Client: The target is a histidine kinase-, DNA gyrase B-, and HSP90-like ATPase from Bacteroidia: MVDIRMGFNLEEWYAHKLQGDVILKHVGSISPEMITHALDAVETHSQFKHQRLQTRKKLYNVFVECMQNLYHHVDPPPADLSVEGTSNFGIVIVVQDGSFFRITTGNFINRSKVSFIKDRIEQLNSLSDEEVRLLYRDILGNESISEKGGGGLGMLDIVRKTGNKLEYFLYPYDEEHVFFSLDVYIS

The starting minibinder is: MTEAEKEARKKELRKEIRHLTRLYKALKRGMDIIGPDEDMDRKLRRYANSLMNQIKAKNAEIDAL

Computed backbone of the complex, before any changes:
Amino acid sequence: MVDIRMGFNLEEWYAHKLQGDVILKHVGSISPEMITHALDAVETHSQFKHQRLQTRKKLYNVFVECMQNLYHHVDPPPADLSVEGTSNFGIVIVVQDGSFFRITTGNFINRSKVSFIKDRIEQLNSLSDEEVRLLYRDILGNESISEKGGGGLGMLDIVRKTGNKLEYFLYPYDEEHVFFSLDVYIS
Amino acid sequence: MTEAEKEARKKELRKEIRHLTRLYKALKRGMDIIGPDEDMDRKLRRYANSLMNQIKAKNAEIDAL
Repeated sequence: MVDIRMGFNLEEWYAHKLQGDVILKHVGSISPEMITHALDAVETHSQFKHQRLQTRKKLYNVFVECMQNLYHHVDPPPADLSVEGTSNFGIVIVVQDGSFFRITTGNFINRSKVSFIKDRIEQLNSLSDEEVRLLYRDILGNESISEKGGGGLGMLDIVRKTGNKLEYFLYPYDEEHVFFSLDVYIS
Repeated sequence: MTEAEKEARKKELRKEIRHLTRLYKALKRGMDIIGPDEDMDRKLRRYANSLMNQIKAKNAEIDAL
């Protein structure tokens, strides 16, 4: 049955992101229990264990950062995706695709936050490697700004550690919700 | 708050503490696996400390009920 919205289809997006050798996939509540399970699953997976130490460190650190970002995002999901009193919904996928790992996260944000998030990511993506390092040092040295900025240090650190620009997408979902998708590549 | 409500809240808090404790242990194990990392040791230790602070706060709430 074709959806008359003629737009974003979460199930098709999800299926597309599962291409590759899947290490972890999760759709649902982001909780300490889920994060514990996810850490265990990634750490014990053969594709992680057989990597060089530096790659394992990078993947682990970025993965933990992604989990923290999902855990601390408090925007409620659309009602059809709410699970029994939880307001914390997220998607995380980790795959190995050839010579690299991809971490994909997805969560909902309120439409009123879209401009802020887009502007923040585009600002980060406009920085040179040197500017990224300098900004990271400045923010790390000022905990007050870091706490008020929410996830700003997390995304900045991902760019710093990977040397890659953030690949993100903002998909209108309904009148109040946009689905925010982030892909992070580690090699 | 009734005594039954207090006990239900304490039970929920203890469950949350168990899950936070397991996450803390998983994070510490992961840090041991990857070894020292000058760039990330501070951030990972801060996360572990944040988990411990959450556990302490929930224990204090239990003690206050």

Where do they meet?

Consultant: Two binder helices lie against a helical surface of the target. Binder Leu20 and Leu23 meet target Pro32, while binder Leu27, Leu44 and Tyr47 gather around target Val64. The binder's connecting loop and its neighbours face the target's Lys57, Tyr60, Asn61 and Lys161. All structures and outcomes here are computed, with nothing measured in an assay.

Client: With that as the template, what does L44R do?

Consultant: It scores far below the template. Leu44, in the binder's second helix, rests against target Val64, and the arginine variant cannot be placed reliably. A charge is probably hard to accommodate on this nonpolar patch.

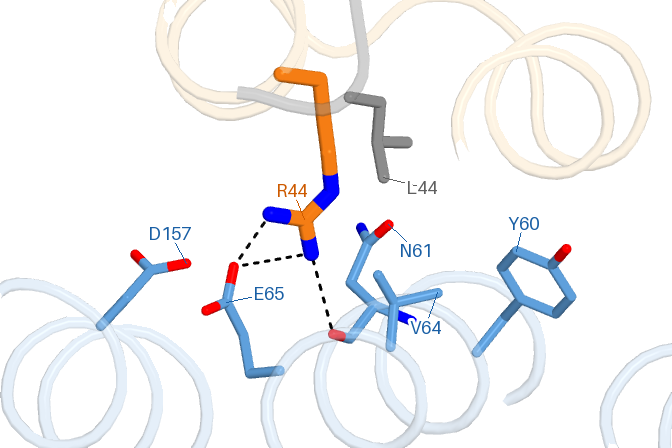
L44R, with the old side chain gray, the new one orange, and target residues including Tyr60, Val64 and Glu65 blue. Each close-up shows one of several predicted models, with close polar atoms joined by dashes; some don't hold up in repeat predictions, and the text doesn't count them.

Client: And D37H, in the loop?

Consultant: That also scores far below. Binder Asp37 hydrogen-bonds to target Asn61 and forms a salt bridge with target Lys161. With histidine, no dependable binding arrangement emerges, perhaps because a bulkier, mostly neutral ring suits this spot poorly.

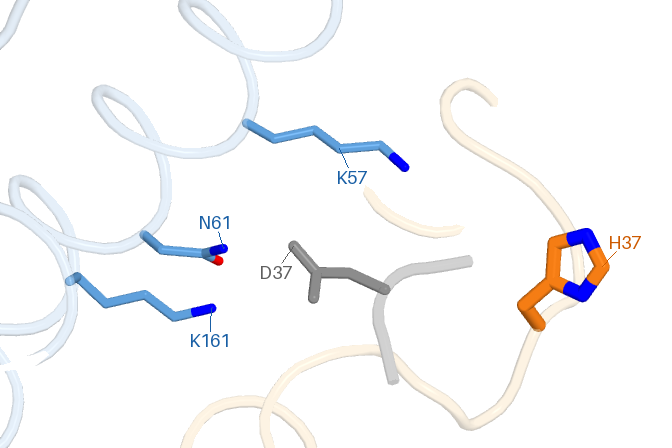
D37H overlaid on the template's pose, beside target Lys57, Asn61 and Lys161.

Client: How does H19A fare?

Consultant: It scores above the template and replaces it. Histidine and alanine both touch target Glu33 from the first helix, so the ring appears dispensable. Elsewhere, binder Lys43 gains contact with target Asn61, and binder Asp37 loses its salt bridge. The contacts don't clearly explain the gain, though alanine's preference for helices may contribute.

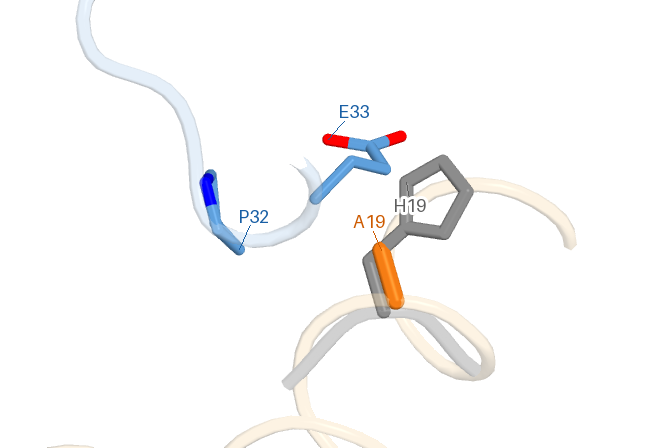
H19A near target Pro32 and Glu33.

Client: What about G30A/Y47M?

Consultant: The pair scores far below the template. Binder Gly30 only grazes target Glu43 and Tyr60, whereas alanine presses against Tyr60. Methionine keeps the tyrosine's contacts with target Val64 and Gln68. Crowding at 30 or loss of the ring at 47 could be responsible; this variant cannot separate them.

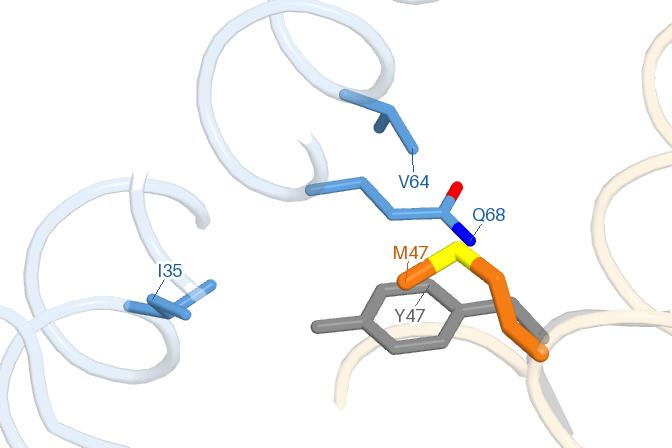
Y47M with target Ile35, Val64 and Gln68.

Client: What happens with Q54E?

Consultant: It scores about level, so the template stays. Binder Gln54 brushes target Tyr71, and glutamate forms a hydrogen bond to it, while binder Lys43 loses contact with target Asn61. A new hydrogen bond may bring little when water competes for the same groups.

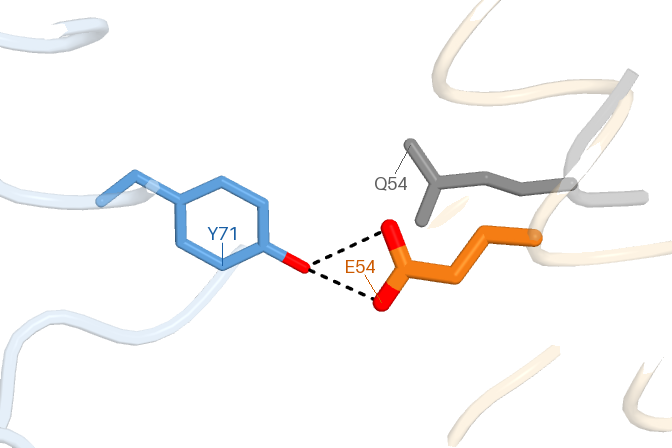
Q54E beside target Tyr71.

Client: And L23I?

Consultant: This variant scores far below the template. Binder Leu23 nestles among target Pro32, Ile35 and Thr36, with a backbone hydrogen bond to Thr36. Isoleucine leaves the binder's placement uncertain. It is just as nonpolar but branches closer to the backbone, which suggests that shape matters here.

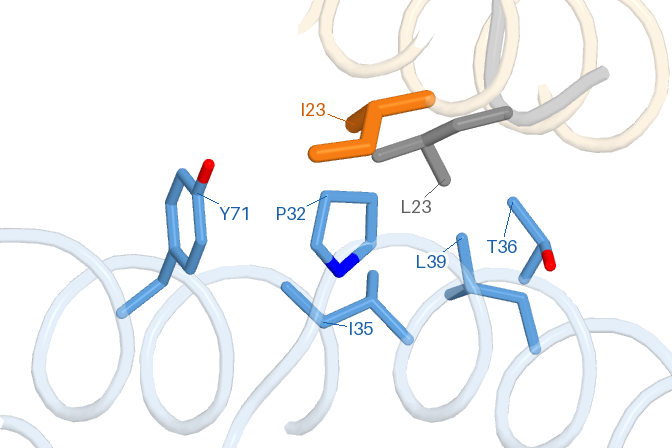
L23I among target Pro32, Ile35, Thr36 and Leu39.

Client: What does I34Y do?

Consultant: It scores roughly even with the template and is set aside. At the end of the binder's first helix, Ile34 touches target Lys57 and Tyr60; tyrosine also reaches target Glu43, Phe48 and Arg56. Binder Asp37 regains its salt bridge, but binder Leu27 and Ile33 lose contacts, and binder Pro36 trades its backbone hydrogen bond to target Lys57 for packing. Gains and losses may cancel.

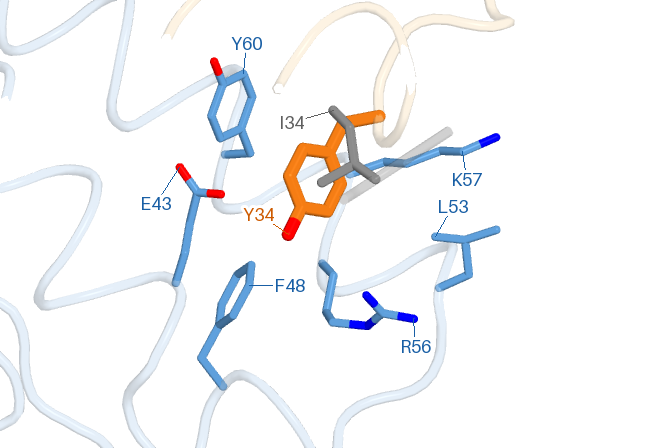
I34Y with target Glu43, Phe48, Arg56, Lys57 and Tyr60.

Client: How about I34Y/Y47F?

Consultant: Together they score above the template, and both carry forward. Binder Tyr34 makes the same broad contacts, plus a backbone hydrogen bond to target Asn61. Binder Phe47 keeps target Val64 and Gln68 and adds Tyr71 and His72. Since I34Y alone is neutral, Y47F seems to make the difference, by itself or in partnership. Shedding the hydroxyl may let the ring settle more closely.

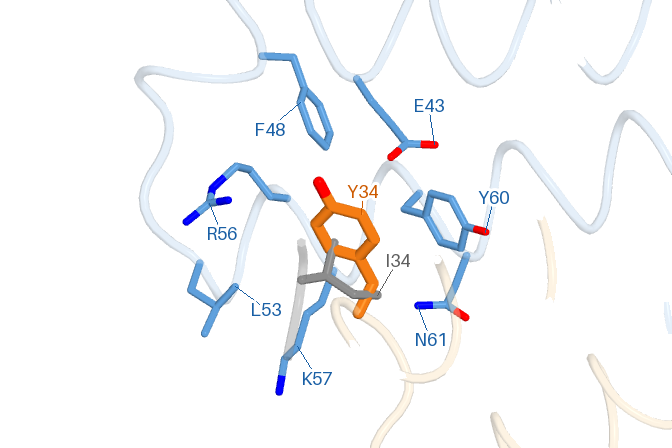
I34Y with target Glu43, Phe48, Lys57, Tyr60 and Asn61.

Client: Where does A26S/F47L land?

Consultant: Far below the new template. At binder position 26, serine skims target Leu39 and Tyr60 just as alanine does. Leucine at 47 retains only target Gln68, and binder Leu44 loses target Val64. The missing ring is the likelier cause, though the changes arrive together.

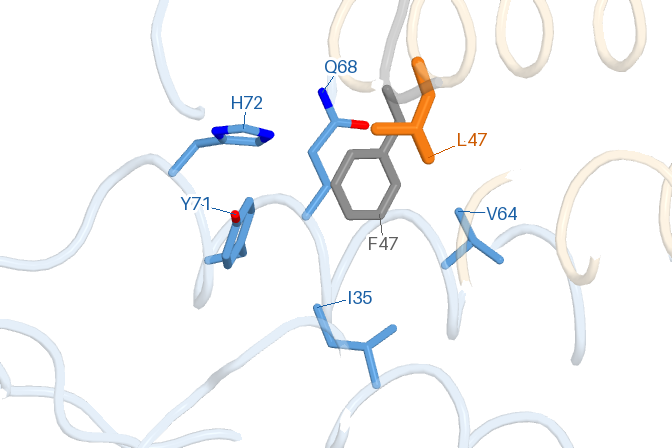
F47L facing target Val64, Gln68, Tyr71 and His72.

Client: And Y34A/F47R?

Consultant: It scores far below the template, with no trustworthy placement on the target. Alanine removes the ring lying against target Phe48 and Tyr60, and arginine brings a charge to the position facing target Val64. Either could be damaging.

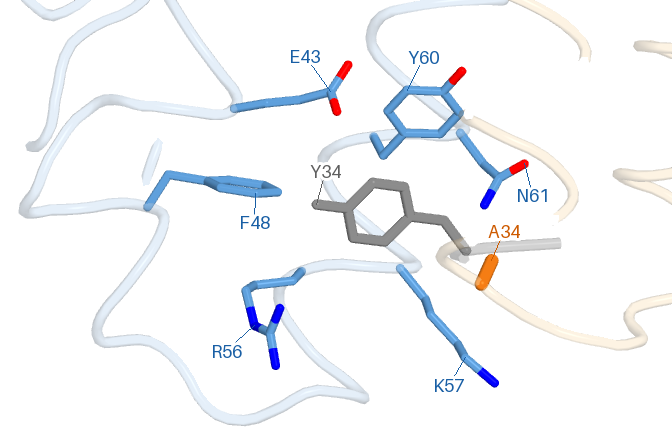
Y34A overlaid on the template's pose, near target Glu43, Phe48 and Tyr60.

Client: What does Q54E do on this template?

Consultant: The two score about the same, and glutamine stays. Binder Gln54 already touches and hydrogen-bonds to target Tyr71, and glutamate does likewise, so the charge seems to add nothing. Binder Tyr34 loses its backbone bond to target Asn61 at no evident cost.

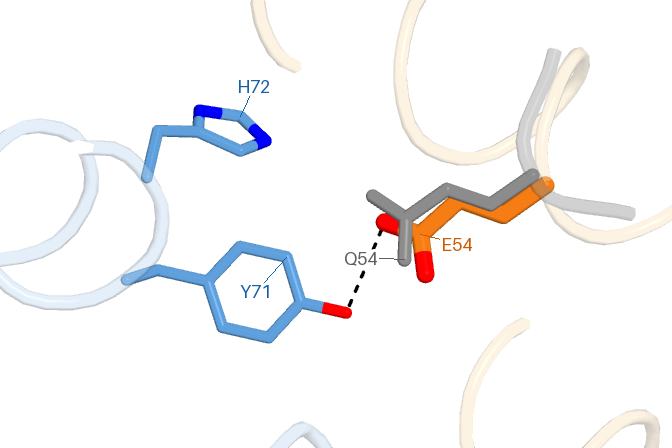
Q54E beside target Tyr71 and His72.

Client: What about F47L alone?

Consultant: It scores far below the template. Where binder Phe47 lies against target Val64, Gln68, Tyr71 and His72, leucine merely grazes Gln68 and His72. Binder Leu44 again loses target Val64. So this change is costly even without A26S, probably because leucine cannot cover the surface that a flat ring does.

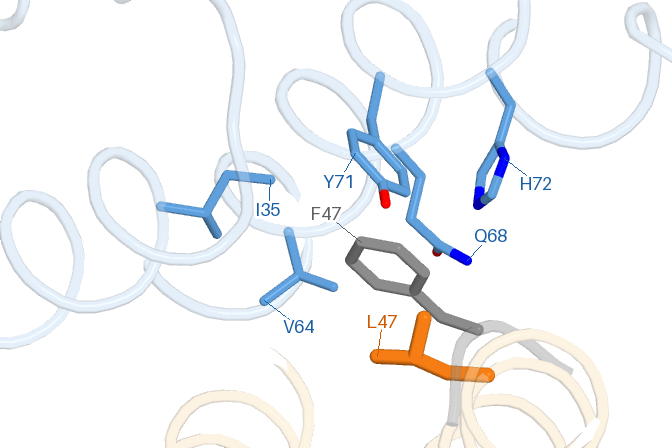
F47L with target Ile35, Val64, Gln68, Tyr71 and His72.

Client: How does R42F compare?

Consultant: It scores on a par with the template, which keeps arginine. Both side chains lean on target Leu140 from the second helix, so arginine's nonpolar stem may already supply what that contact needs.

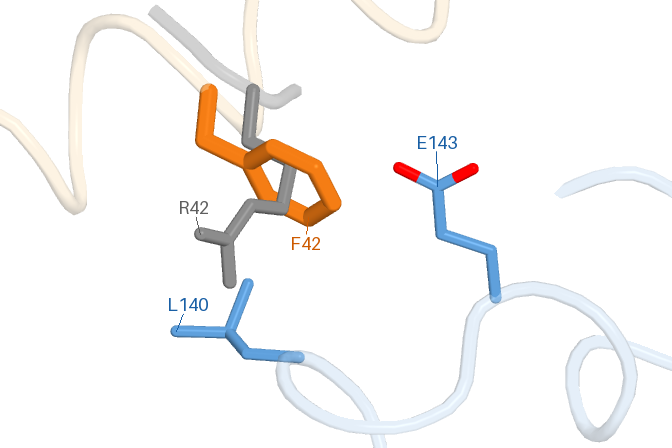
R42F near target Leu140 and Glu143.

Client: And L23V?

Consultant: Valine scores far below the template's leucine. It still touches target Pro32 and Ile35 but loses the backbone hydrogen bond to Thr36. Farther away, binder Tyr34 loses its bond to target Asn61, and binder Leu44 parts from target Val64. As with isoleucine, branching near the backbone may disturb how the binder sits.

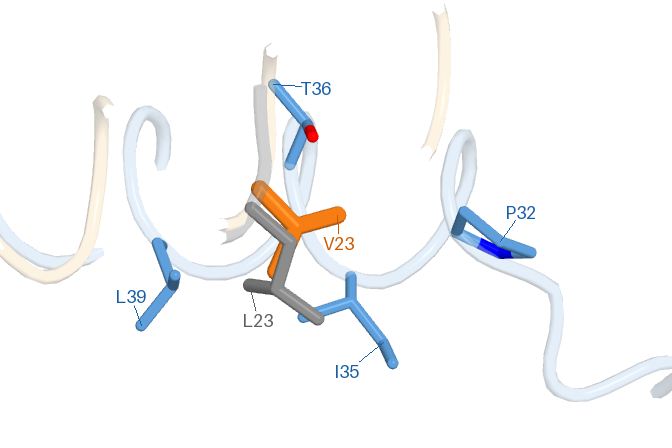
L23V among target Pro32, Ile35, Thr36 and Leu39.

Client: What does K43G do?

Consultant: It scores above the template and takes its place. Binder Lys43 forms a salt bridge with target Glu65; glycine gives that up and makes a backbone hydrogen bond to target Gln68. Binder Tyr34 gains a hydrogen bond to target Glu43, binder Asp39 a backbone bond to target Arg160, and binder Arg42 contact with target Tyr136. Glycine usually destabilizes helices, but removing the long side chain may allow a closer approach here.

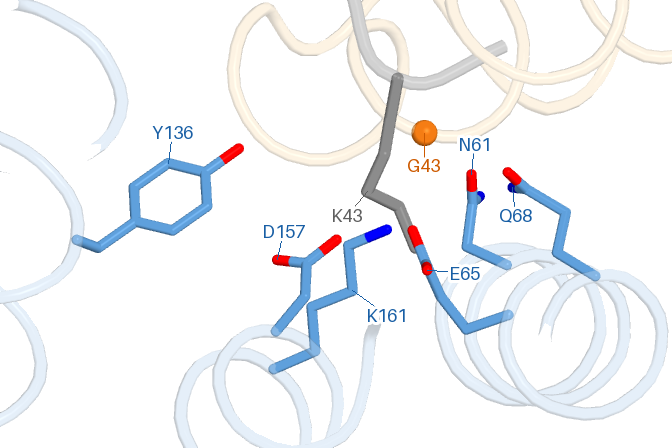
K43G with target Asn61, Glu65, Gln68 and Tyr136.

Client: Which design is best overall?

Consultant: H19A/I34Y/K43G/Y47F, which scores far above the start and has a confidently predicted interface: MTEAEKEARKKELRKEIRALTRLYKALKRGMDIYGPDEDMDRGLRRFANSLMNQIKAKNAEIDAL

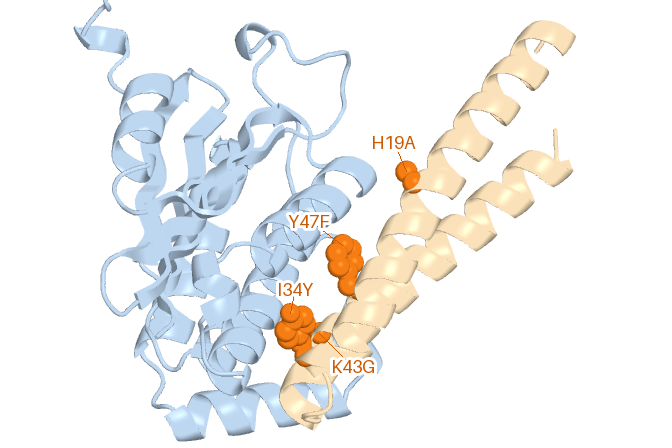
The final complex, with the target pale blue, the binder pale orange, and side chains that differ from the start as orange spheres.

Client: So what does this target want from a binder?

Consultant: The predictions favor a well-fitted nonpolar core: leucine at binder position 23 against target Pro32, Ile35 and Thr36, leucine at 44 against target Tyr60 and Val64, and phenylalanine at 47 against target Ile35, Gln68, Tyr71 and His72. Around that core, they favor alanine at 19, glycine at 43, and aspartate over histidine at 37. Tyrosine at 34 spreads toward target Phe48, though it brings no gain alone, and positions 42 and 54 tolerate the alternatives tried.

They argue against isoleucine or valine at 23, arginine at 44 and leucine at 47. Methionine and arginine at 47 fare poorly too, though only seen alongside other changes, so the predictions favor keeping an aromatic ring there.